The target is the STAS/SEC14 domain-containing protein from Colwellia.

Target sequence: MTIEHGDNTIILKENIIHITLKGSFNEYGAEEVSQKTSAIIKSLNQSKFLIFVDLSNLDGATPDAFNISNKFNEWLNGQNMVAKAIVITSQVIKSIDQQWVPSKAVQNIEYFDNEDDALVWLNKQI

Starting nanobody, numbered sequentially along its chain: EVQLLESGGGEVQPGGSLRLSCAASGFTLSDDRMSWYRQAPGKQREWVSTILPDGIIGYAESVKGRFTISRDNAKNTLYLQMSSLRAEDTAVYYCAAARPVEGSRRGRVGLAPDYWGQGTLVTVKP

Computed backbone of the complex, before any changes:
């Protein structure tokens, strides 16, 4: 029995992929996020892009979900992402994400407590 | 003129070791995001490892613990020390550089490589 957990909204606005994650994620929910996002990236035909991620309403994720996220971020390291801004308010979740998703370590990533600062920073990366 | 020239590829038995070199000319490689990629026959090119100007290093999960990226700034050369080689490591290995965007407001280094070497073939016998 497959039960997806966690809500996602993933949309492309100009050259910024906007990802909002809410609730708690298992591996099936994380796989859905990865599949939707990779489809958008592939549709860009090697064009440069930015990612904005709103995690302010993320409650947590299973270890398997973090492993899926790490595999996706490893794939992302081979793509044309210029920068990623992450809105996150939970220091516990931020610490766990950084520990369990080491593929992010070589990415141009910055963390923010609000969307406005994140988007301002992202637009300066181009 | 910017050039990246890979060497050190060859044929090796499973469990063996090889050291790949990438000699850079026309720029100072320590200023750039330097990466190794590989492409097996019939497959998409994939990210292997990256070293950032500040020394942060990342590896793909499939090579972690077996491959070591390094650089020698005096020789302007990037290295990939490969050990415990497996048949699935058979590929053409590419050195790649991503340079800061000239005139960038923040001097950020993009993820997408600006320059590629010609590649060096590594064959691990079945």
């Amino acid at each position: 029995m497959t039960i997806e957990h966690g809500d996602n909204t993933i949309i492309l606005k100009e050259n910024i992929i906007h990802i909002t994650l809410k609730g708690s994620f298992n591996e099936y929910g994380a796989e859905e996020v990865s599949q939707k996002t990779s489809a958008i990236i592939k549709s860009l035909n090697q064009s440069k892009f930015l990612i904005f991620v709103d995690l302010s309403n993320l409650d947590g994720a299973t270890p398997d979900a973090f492993n899926i996220s790490n595999k996706f971020n490893e794939w992302l390291n081979g793509q044309n992402m210029v920068a990623k801004a992450i809105v996150i308010t939970s220091q516990v979740i931020k610490s766990i994400d950084q520990q369990w998703v080491p593929s992010k370590a070589v990415q141009n990533i910055e963390y923010f407590d609000n969307e406005d600062d994140a988007l301002v920073w992202l637009n300066k990366q181009i | 003129e910017v050039q990246l020239l890979e060497s050190g590829g060859g044929e090796v038995q499973p469990g063996g070791s090889l050291r790949l070199s990438c000699a850079a000319s026309g720029f100072t490689l320590s200023d750039d995001r330097m990466s190794w990629y590989r492409q097996a026959p019939g497959k998409q090119r994939e990210w292997v490892s990256t070293i950032l100007p500040d020394g942060i290093i990342g590896y793909a999960e499939s090579v972690k613990g077996r491959f070591t990226i390094s650089r020698d700034n005096a020789k302007n050369t990037l290295y990939l020390q490969m050990s415990s080689l497996r048949a699935e490591d058979t590929a053409v290995y590419y050195c790649a550089a991503a340079r800061p965007v000239e005139g960038s407001r923040r001097g950020r280094v993009g993820l997408a490589p600006d320059y590629w070497g010609q590649g060096t073939l590594v064959t691990v016998k079945p």

All structures and binding effects described here are computed predictions rather than measurements.

## Mutant 1

Gly58 to Gln and Arg108 to Asn replace binder residues that respectively graze target Val106 and rest against target Asn108. With both introduced, predicted affinity holds steady, and the starting design remains the reference. Gln58 meets target Pro102 and Val106, while binder position 108 disengages and Trp47 leaves Val106, so gains and losses may cancel.

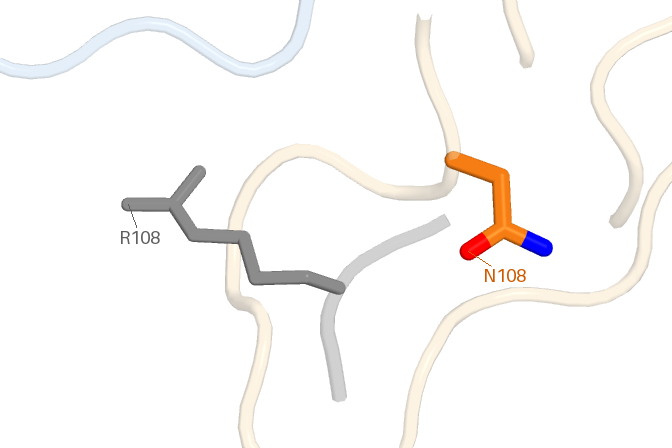
Arg108 to Asn, overlaid on the new pose, with the old side chain gray and the new orange; target residues, blue elsewhere, are too distant to appear. Here and below, any dashes link polar atoms that lie close in one sampled model; the text counts only contacts that most of the models share.

## Mutant 2

In CDR2, Leu52 to Asn, Ile56 to Tyr and Gly58 to Tyr alter residues bordering target Ala105 and Val106. This mutant is predicted to bind worse. Tyr58 covers both target residues, but positions 52 and 56 detach, suggesting a net loss of nonpolar packing.

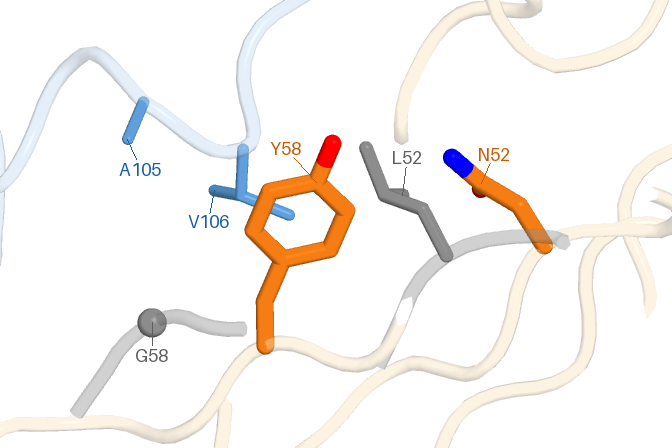
Gly58 to Tyr and Leu52 to Asn beside target Ala105 and Val106.

## Mutant 3

In CDR3, Arg106 to Asp replaces a residue grazing target Trp121, and Arg108 to Trp one lying against target Asn108. I read the prediction as a large loss for binding. Trp108 keeps its partner, while Asp106 has none. The contacts explain little, though the charge reversal may be unfavorable.

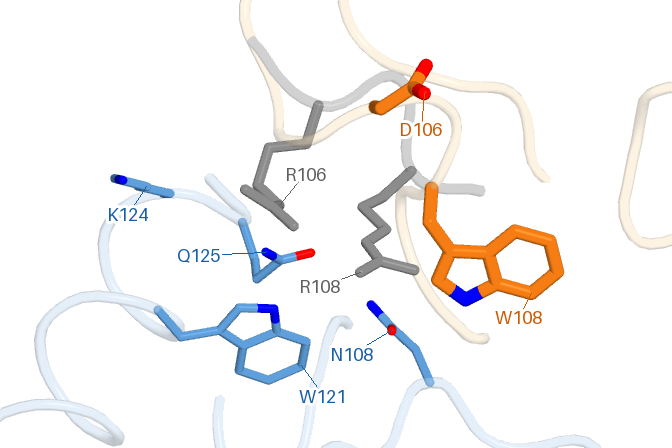
Arg108 to Trp and Arg106 to Asp, with target Asn108 and Trp121.

## Mutant 4

Arg108 to Ser shortens the side chain touching target Asn108, and Val109 to Ala trims one with no stable partner. Against the reference, this mutant wins on predicted affinity, and both mutations are carried forward. Ser108 and Ala109 only brush target Val82 and Met81, leaving the gain unexplained.

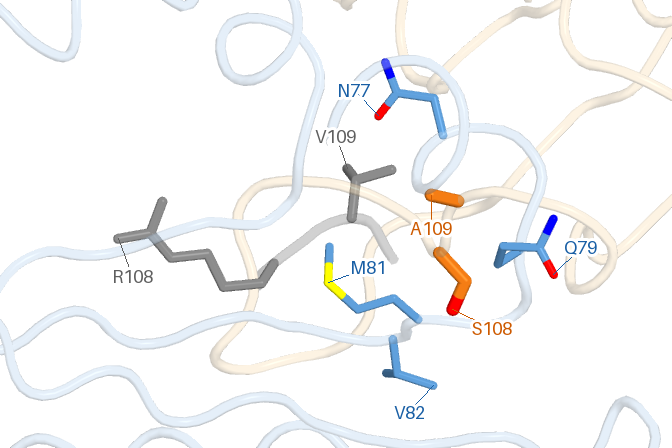
Arg108 to Ser and Val109 to Ala, overlaid near target Met81 and Val82.

## Mutant 5

Gly58 to Met and Gly110 to Asn add side chains near target Val106 and Asn77. Arg106 to Thr replaces a residue that hydrogen-bonds to the target's Ala105 backbone and touches its Asn108. The resulting binder is predicted to underperform the reference greatly. It cannot be placed reliably on the target, so the cause remains open.

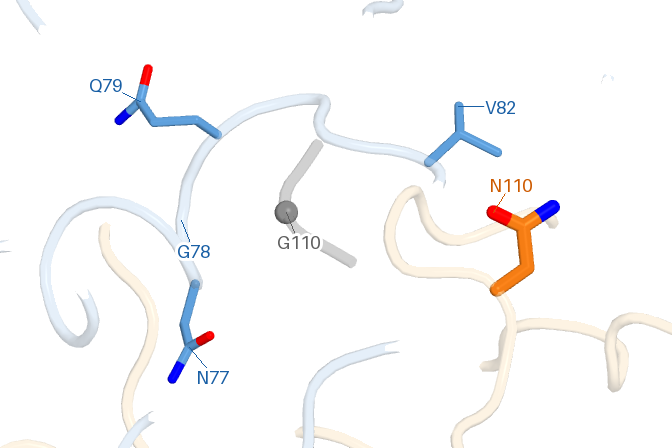
Gly110 to Asn, laid onto the reference pose beside target Asn77 and Gly78.

## Mutant 6

Gly58 to Met, near target Val106, is paired with Leu111 to Asn, where leucine skims target Gly78, Gln79 and Asn80. With these introduced, computed affinity falls sharply. Asn111 forms a backbone hydrogen bond with target Met81, and Met58 meets target Pro102 and Val106. Binder Trp47 loses Val106, but it also does so in mutant 1, so that hardly explains the drop.

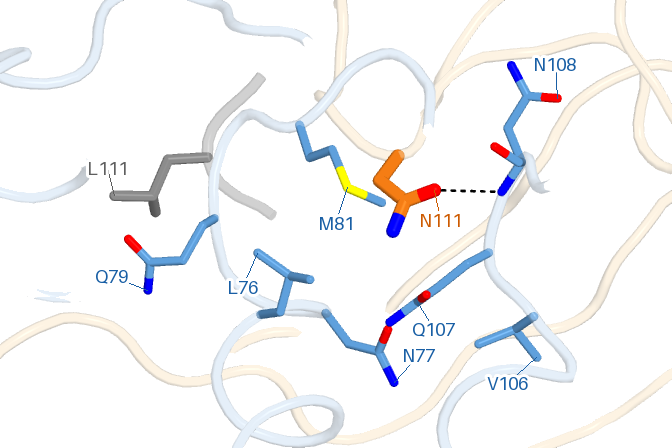
Leu111 to Asn, overlaid near target Met81 and Gln107.

## Mutant 7

Leu52 to Lys and Ile56 to Met change the residues against target Val106 and Ala105, while Ala109 to Phe enlarges one grazing target Met81. The modelled interface binds far worse. Both CDR2 contacts persist, and the Phe109 backbone bonds to target Asn108. A charge beside valine or added bulk might be costly, but the contacts do not decide.

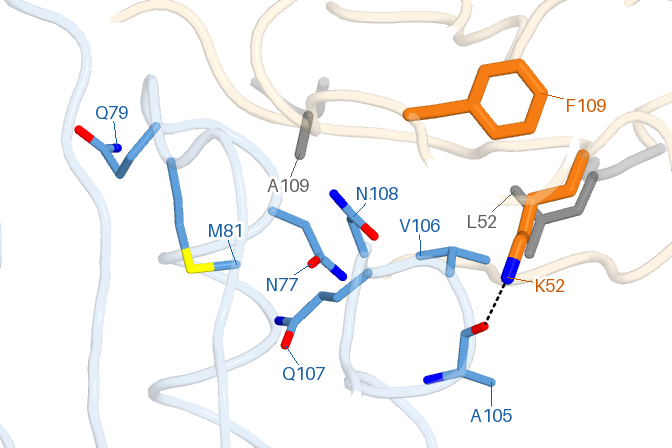
Leu52 to Lys and Ala109 to Phe, with target Met81, Val106 and Asn108.

## Mutant 8

Arg33 to Val replaces a CDR1 residue bonded to the target's Val106 backbone. Ser108 to Arg and Leu111 to Asn change residues loosely touching the target loop from Gly78 to Val82. As I see it, the combination is a predicted gain for binding, and it becomes the reference.

Val33 has no lasting contact, but Arg108 hydrogen-bonds to the backbone of target Ala105 and Gln107, and Asn111 to that of target Leu76 and Met81. These bonds plausibly outweigh the one lost. Both residues also occur in less favored designs, so their value probably depends on context.

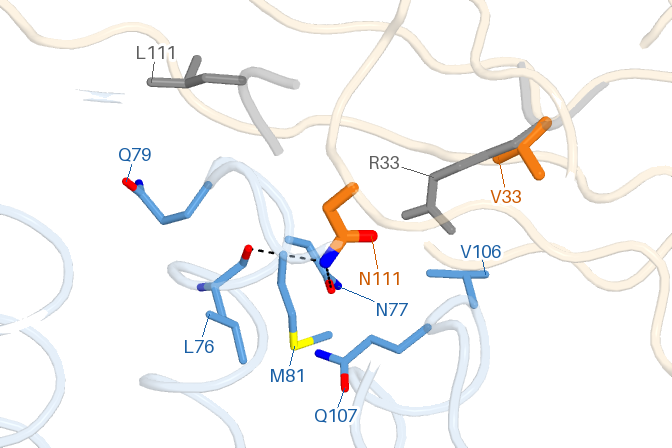
Leu111 to Asn and Arg33 to Val, overlaid near target Leu76, Met81 and Val106.

## Mutant 9

Arg108 to Ser and Asn111 to Asp change both of those backbone-binding residues, and Ala109 to Tyr enlarges one brushing target Val82 and Asn108. Against the reference, the mutant loses heavily on predicted affinity. No dependable binding geometry emerges. Serine's short reach and aspartate's lack of a side-chain hydrogen-bond donor may contribute.

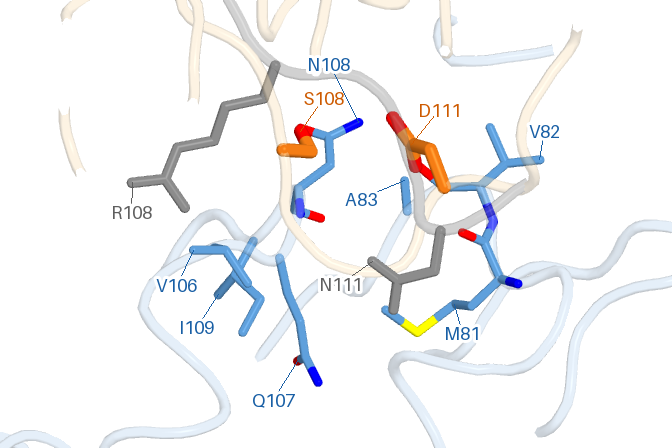
Asn111 to Asp and Arg108 to Ser, laid onto the reference pose near target Met81 and Gln107.

## Mutant 10

Ala109 to Thr, Pro113 to Val and Asp114 to Arg affect peripheral residues: alanine skims target Val82 and Asn108, proline has no regular partner, and aspartate grazes target Lys48. This binder is expected to underperform the reference. Thr109 reaches target Val106, but Arg108 and Asn111 lose their bonds to target Gln107 and Leu76, suggesting a disturbed loop.

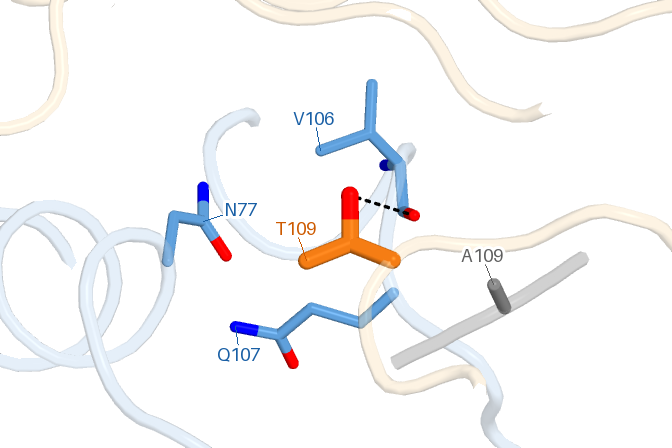
Ala109 to Thr, overlaid near target Asn77, Val106 and Gln107.

## Mutant 11

Val101 to Thr changes a residue resting on target Gln125, and Ser104 to Gly one lightly touching target Asn108 and Gln125. With both introduced, predicted affinity is about level, and the reference stands. Each new residue hydrogen-bonds to Gln125, perhaps merely replacing bonds to water.

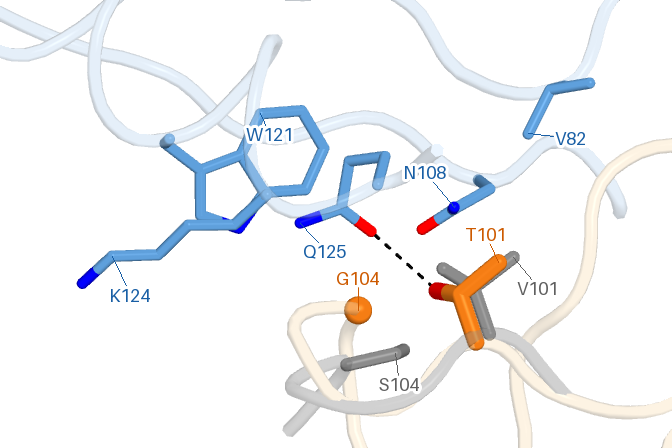
Val101 to Thr and Ser104 to Gly, with target Asn108 and Gln125.

## Mutant 12

Leu52 to Thr shortens a side chain against target Val106. Glu102 to Pro replaces a residue skimming target Lys124 and Gln125, and Ala109 to Gly one skimming target Val82 and Asn108. The mutant is predicted to bind better and becomes the reference.

Thr52 retains Val106, while Pro102 and Gly109 make little or no contact. Nearby, however, the binder's Gly103 backbone now bonds to target Trp121 and Gln125, and Ser104 to target Asn108. Proline restricts a backbone and glycine frees it, so together they may reshape CDR3 to fit.

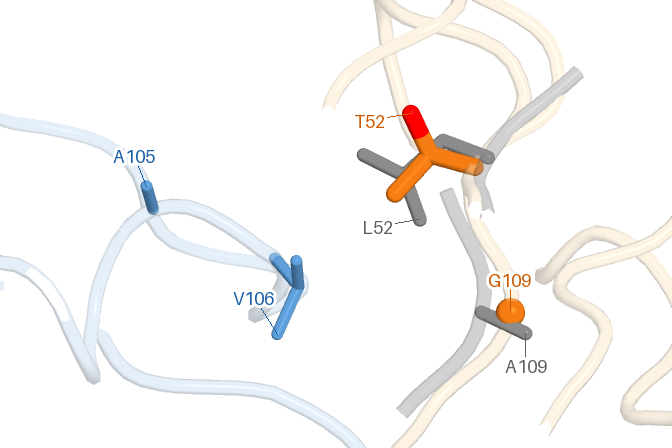
Leu52 to Thr and Ala109 to Gly, with target Ala105 and Val106.

## Mutant 13

Gly103 to Leu and Ser104 to His replace the residues making those new bonds, and Asn111 to Thr the one bonded to target Leu76 and Met81. I take the result as a large predicted loss. The binder shifts, Leu103 disengages and His104 meets target Lys124, while Thr111 bonds to Met81 but not Leu76. The lost hydrogen bonds are a likely cause.

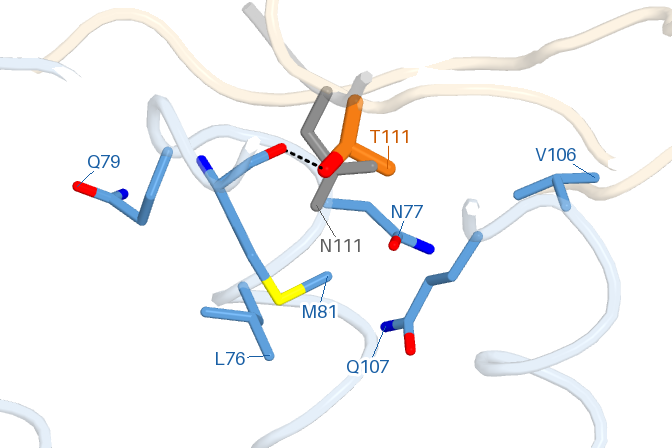
Asn111 to Thr among target Leu76, Asn77, Met81 and Gln107.

## Mutant 14

Ile57 to Ala trims a residue grazing target Val106. Arg106 to Tyr replaces one bonded to target Ile109 and Glu110, and Arg108 to His one bonded to target Ala105 and Gln107. Against the reference, this mutant loses on computed affinity. Ala57 still grazes Val106, but Tyr106 detaches and His108 scarcely reaches the target. Arginine's length and charge probably matter here.

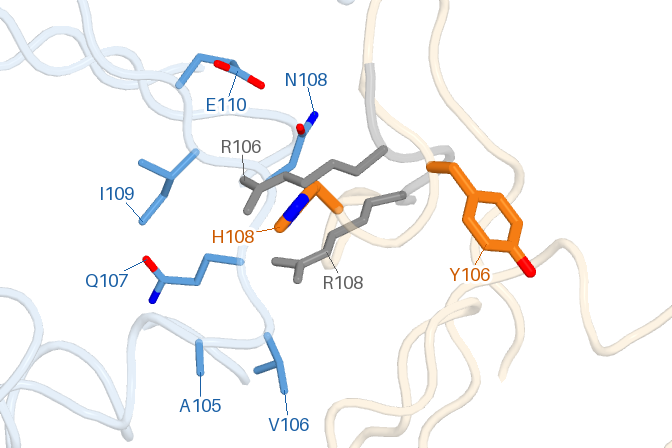
Arg108 to His and Arg106 to Tyr along target Ala105 to Glu110.

## Mutant 15

Gly103 to Tyr, Ser104 to Leu and Arg108 to Tyr replace residues that together bond to target Trp121, Gln125, Asn108, Ala105 and Gln107. The binder bearing them is predicted to fall far short of the reference. Its placement is too uncertain to assign contacts, although bulk at 103 and 104 may obstruct the loop's fit.

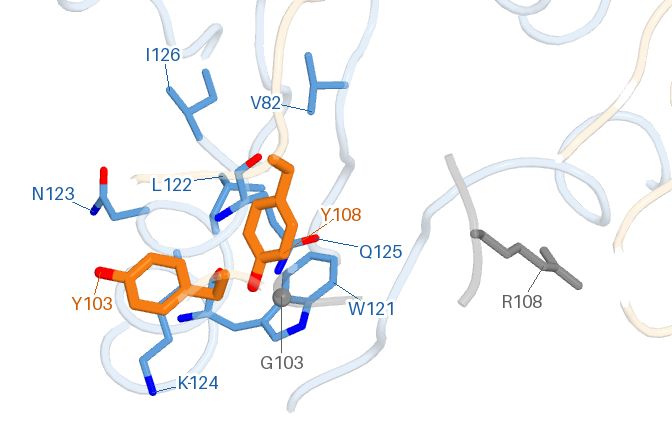
Arg108 to Tyr and Gly103 to Tyr, laid onto the reference pose near target Trp121 and Gln125.

## Mutant 16

Ile56 to Tyr enlarges the residue against target Ala105, and Arg108 to Trp replaces the donor to target Ala105 and Gln107. With these introduced, predicted affinity drops steeply. Tyr56 makes only glancing contact, and Trp108 lies against the target without arginine's hydrogen bonds. Binder Arg106 also loses target Ile109 and Glu110, suggesting that aromatic packing cannot replace this polar network.

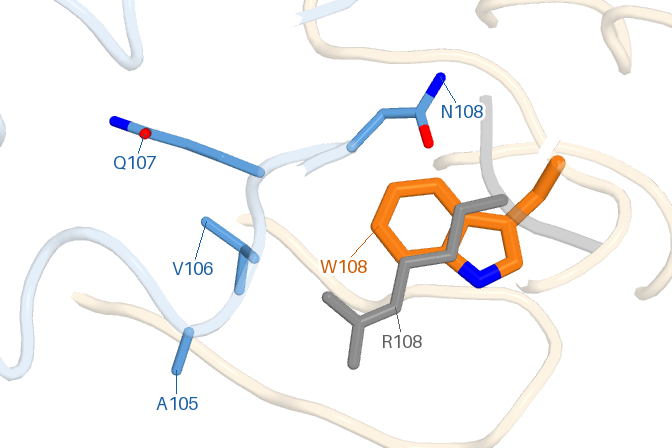
Arg108 to Trp beside target Ala105, Val106, Gln107 and Asn108.

## What the predictions favor

Mutant 12 is the best design overall and is predicted to bind far better than the start, with a confidently modelled interface. It carries Arg33 to Val, Leu52 to Thr, Glu102 to Pro, Val109 to Gly and Leu111 to Asn.

Final sequence: EVQLLESGGGEVQPGGSLRLSCAASGFTLSDDVMSWYRQAPGKQREWVSTITPDGIIGYAESVKGRFTISRDNAKNTLYLQMSSLRAEDTAVYYCAAARPVPGSRRGRGGNAPDYWGQGTLVTVKP

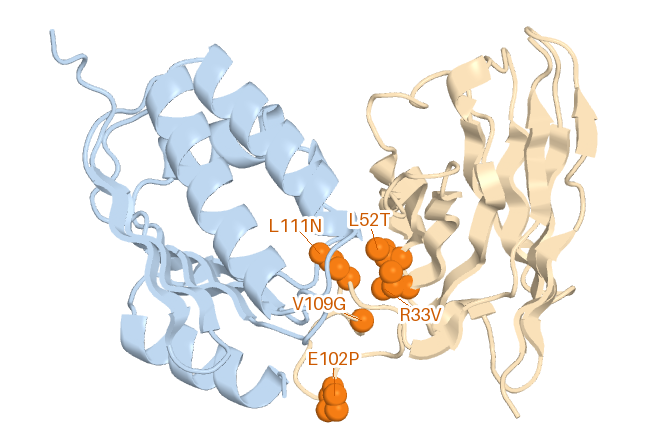
The final complex, with the target pale blue, the binder pale orange and side chains differing from the start as orange spheres.

The predictions favor a CDR3 that hydrogen-bonds to exposed target backbone: Asn111 to target Leu76 and Met81, Arg108 to target Ala105 and Gln107, and Arg106 to target Ile109, with a salt bridge to target Glu110. Small residues at binder positions 103 and 104 appear to suit the surface around target Trp121, Gln125 and Asn108. Elsewhere, the modest, uncharged Thr50, Thr52 and Ile56 cover target Ala105 and Val106, while framework Trp47, Ala60 and Glu61 engage target Glu74.

The predictions disfavor combinations that replace Arg106, put aromatic rings at binder positions 56, 108 or 109, enlarge 103 and 104, or place methionine or tyrosine at 58. Because every mutant combines mutations, each single-position preference remains an inference.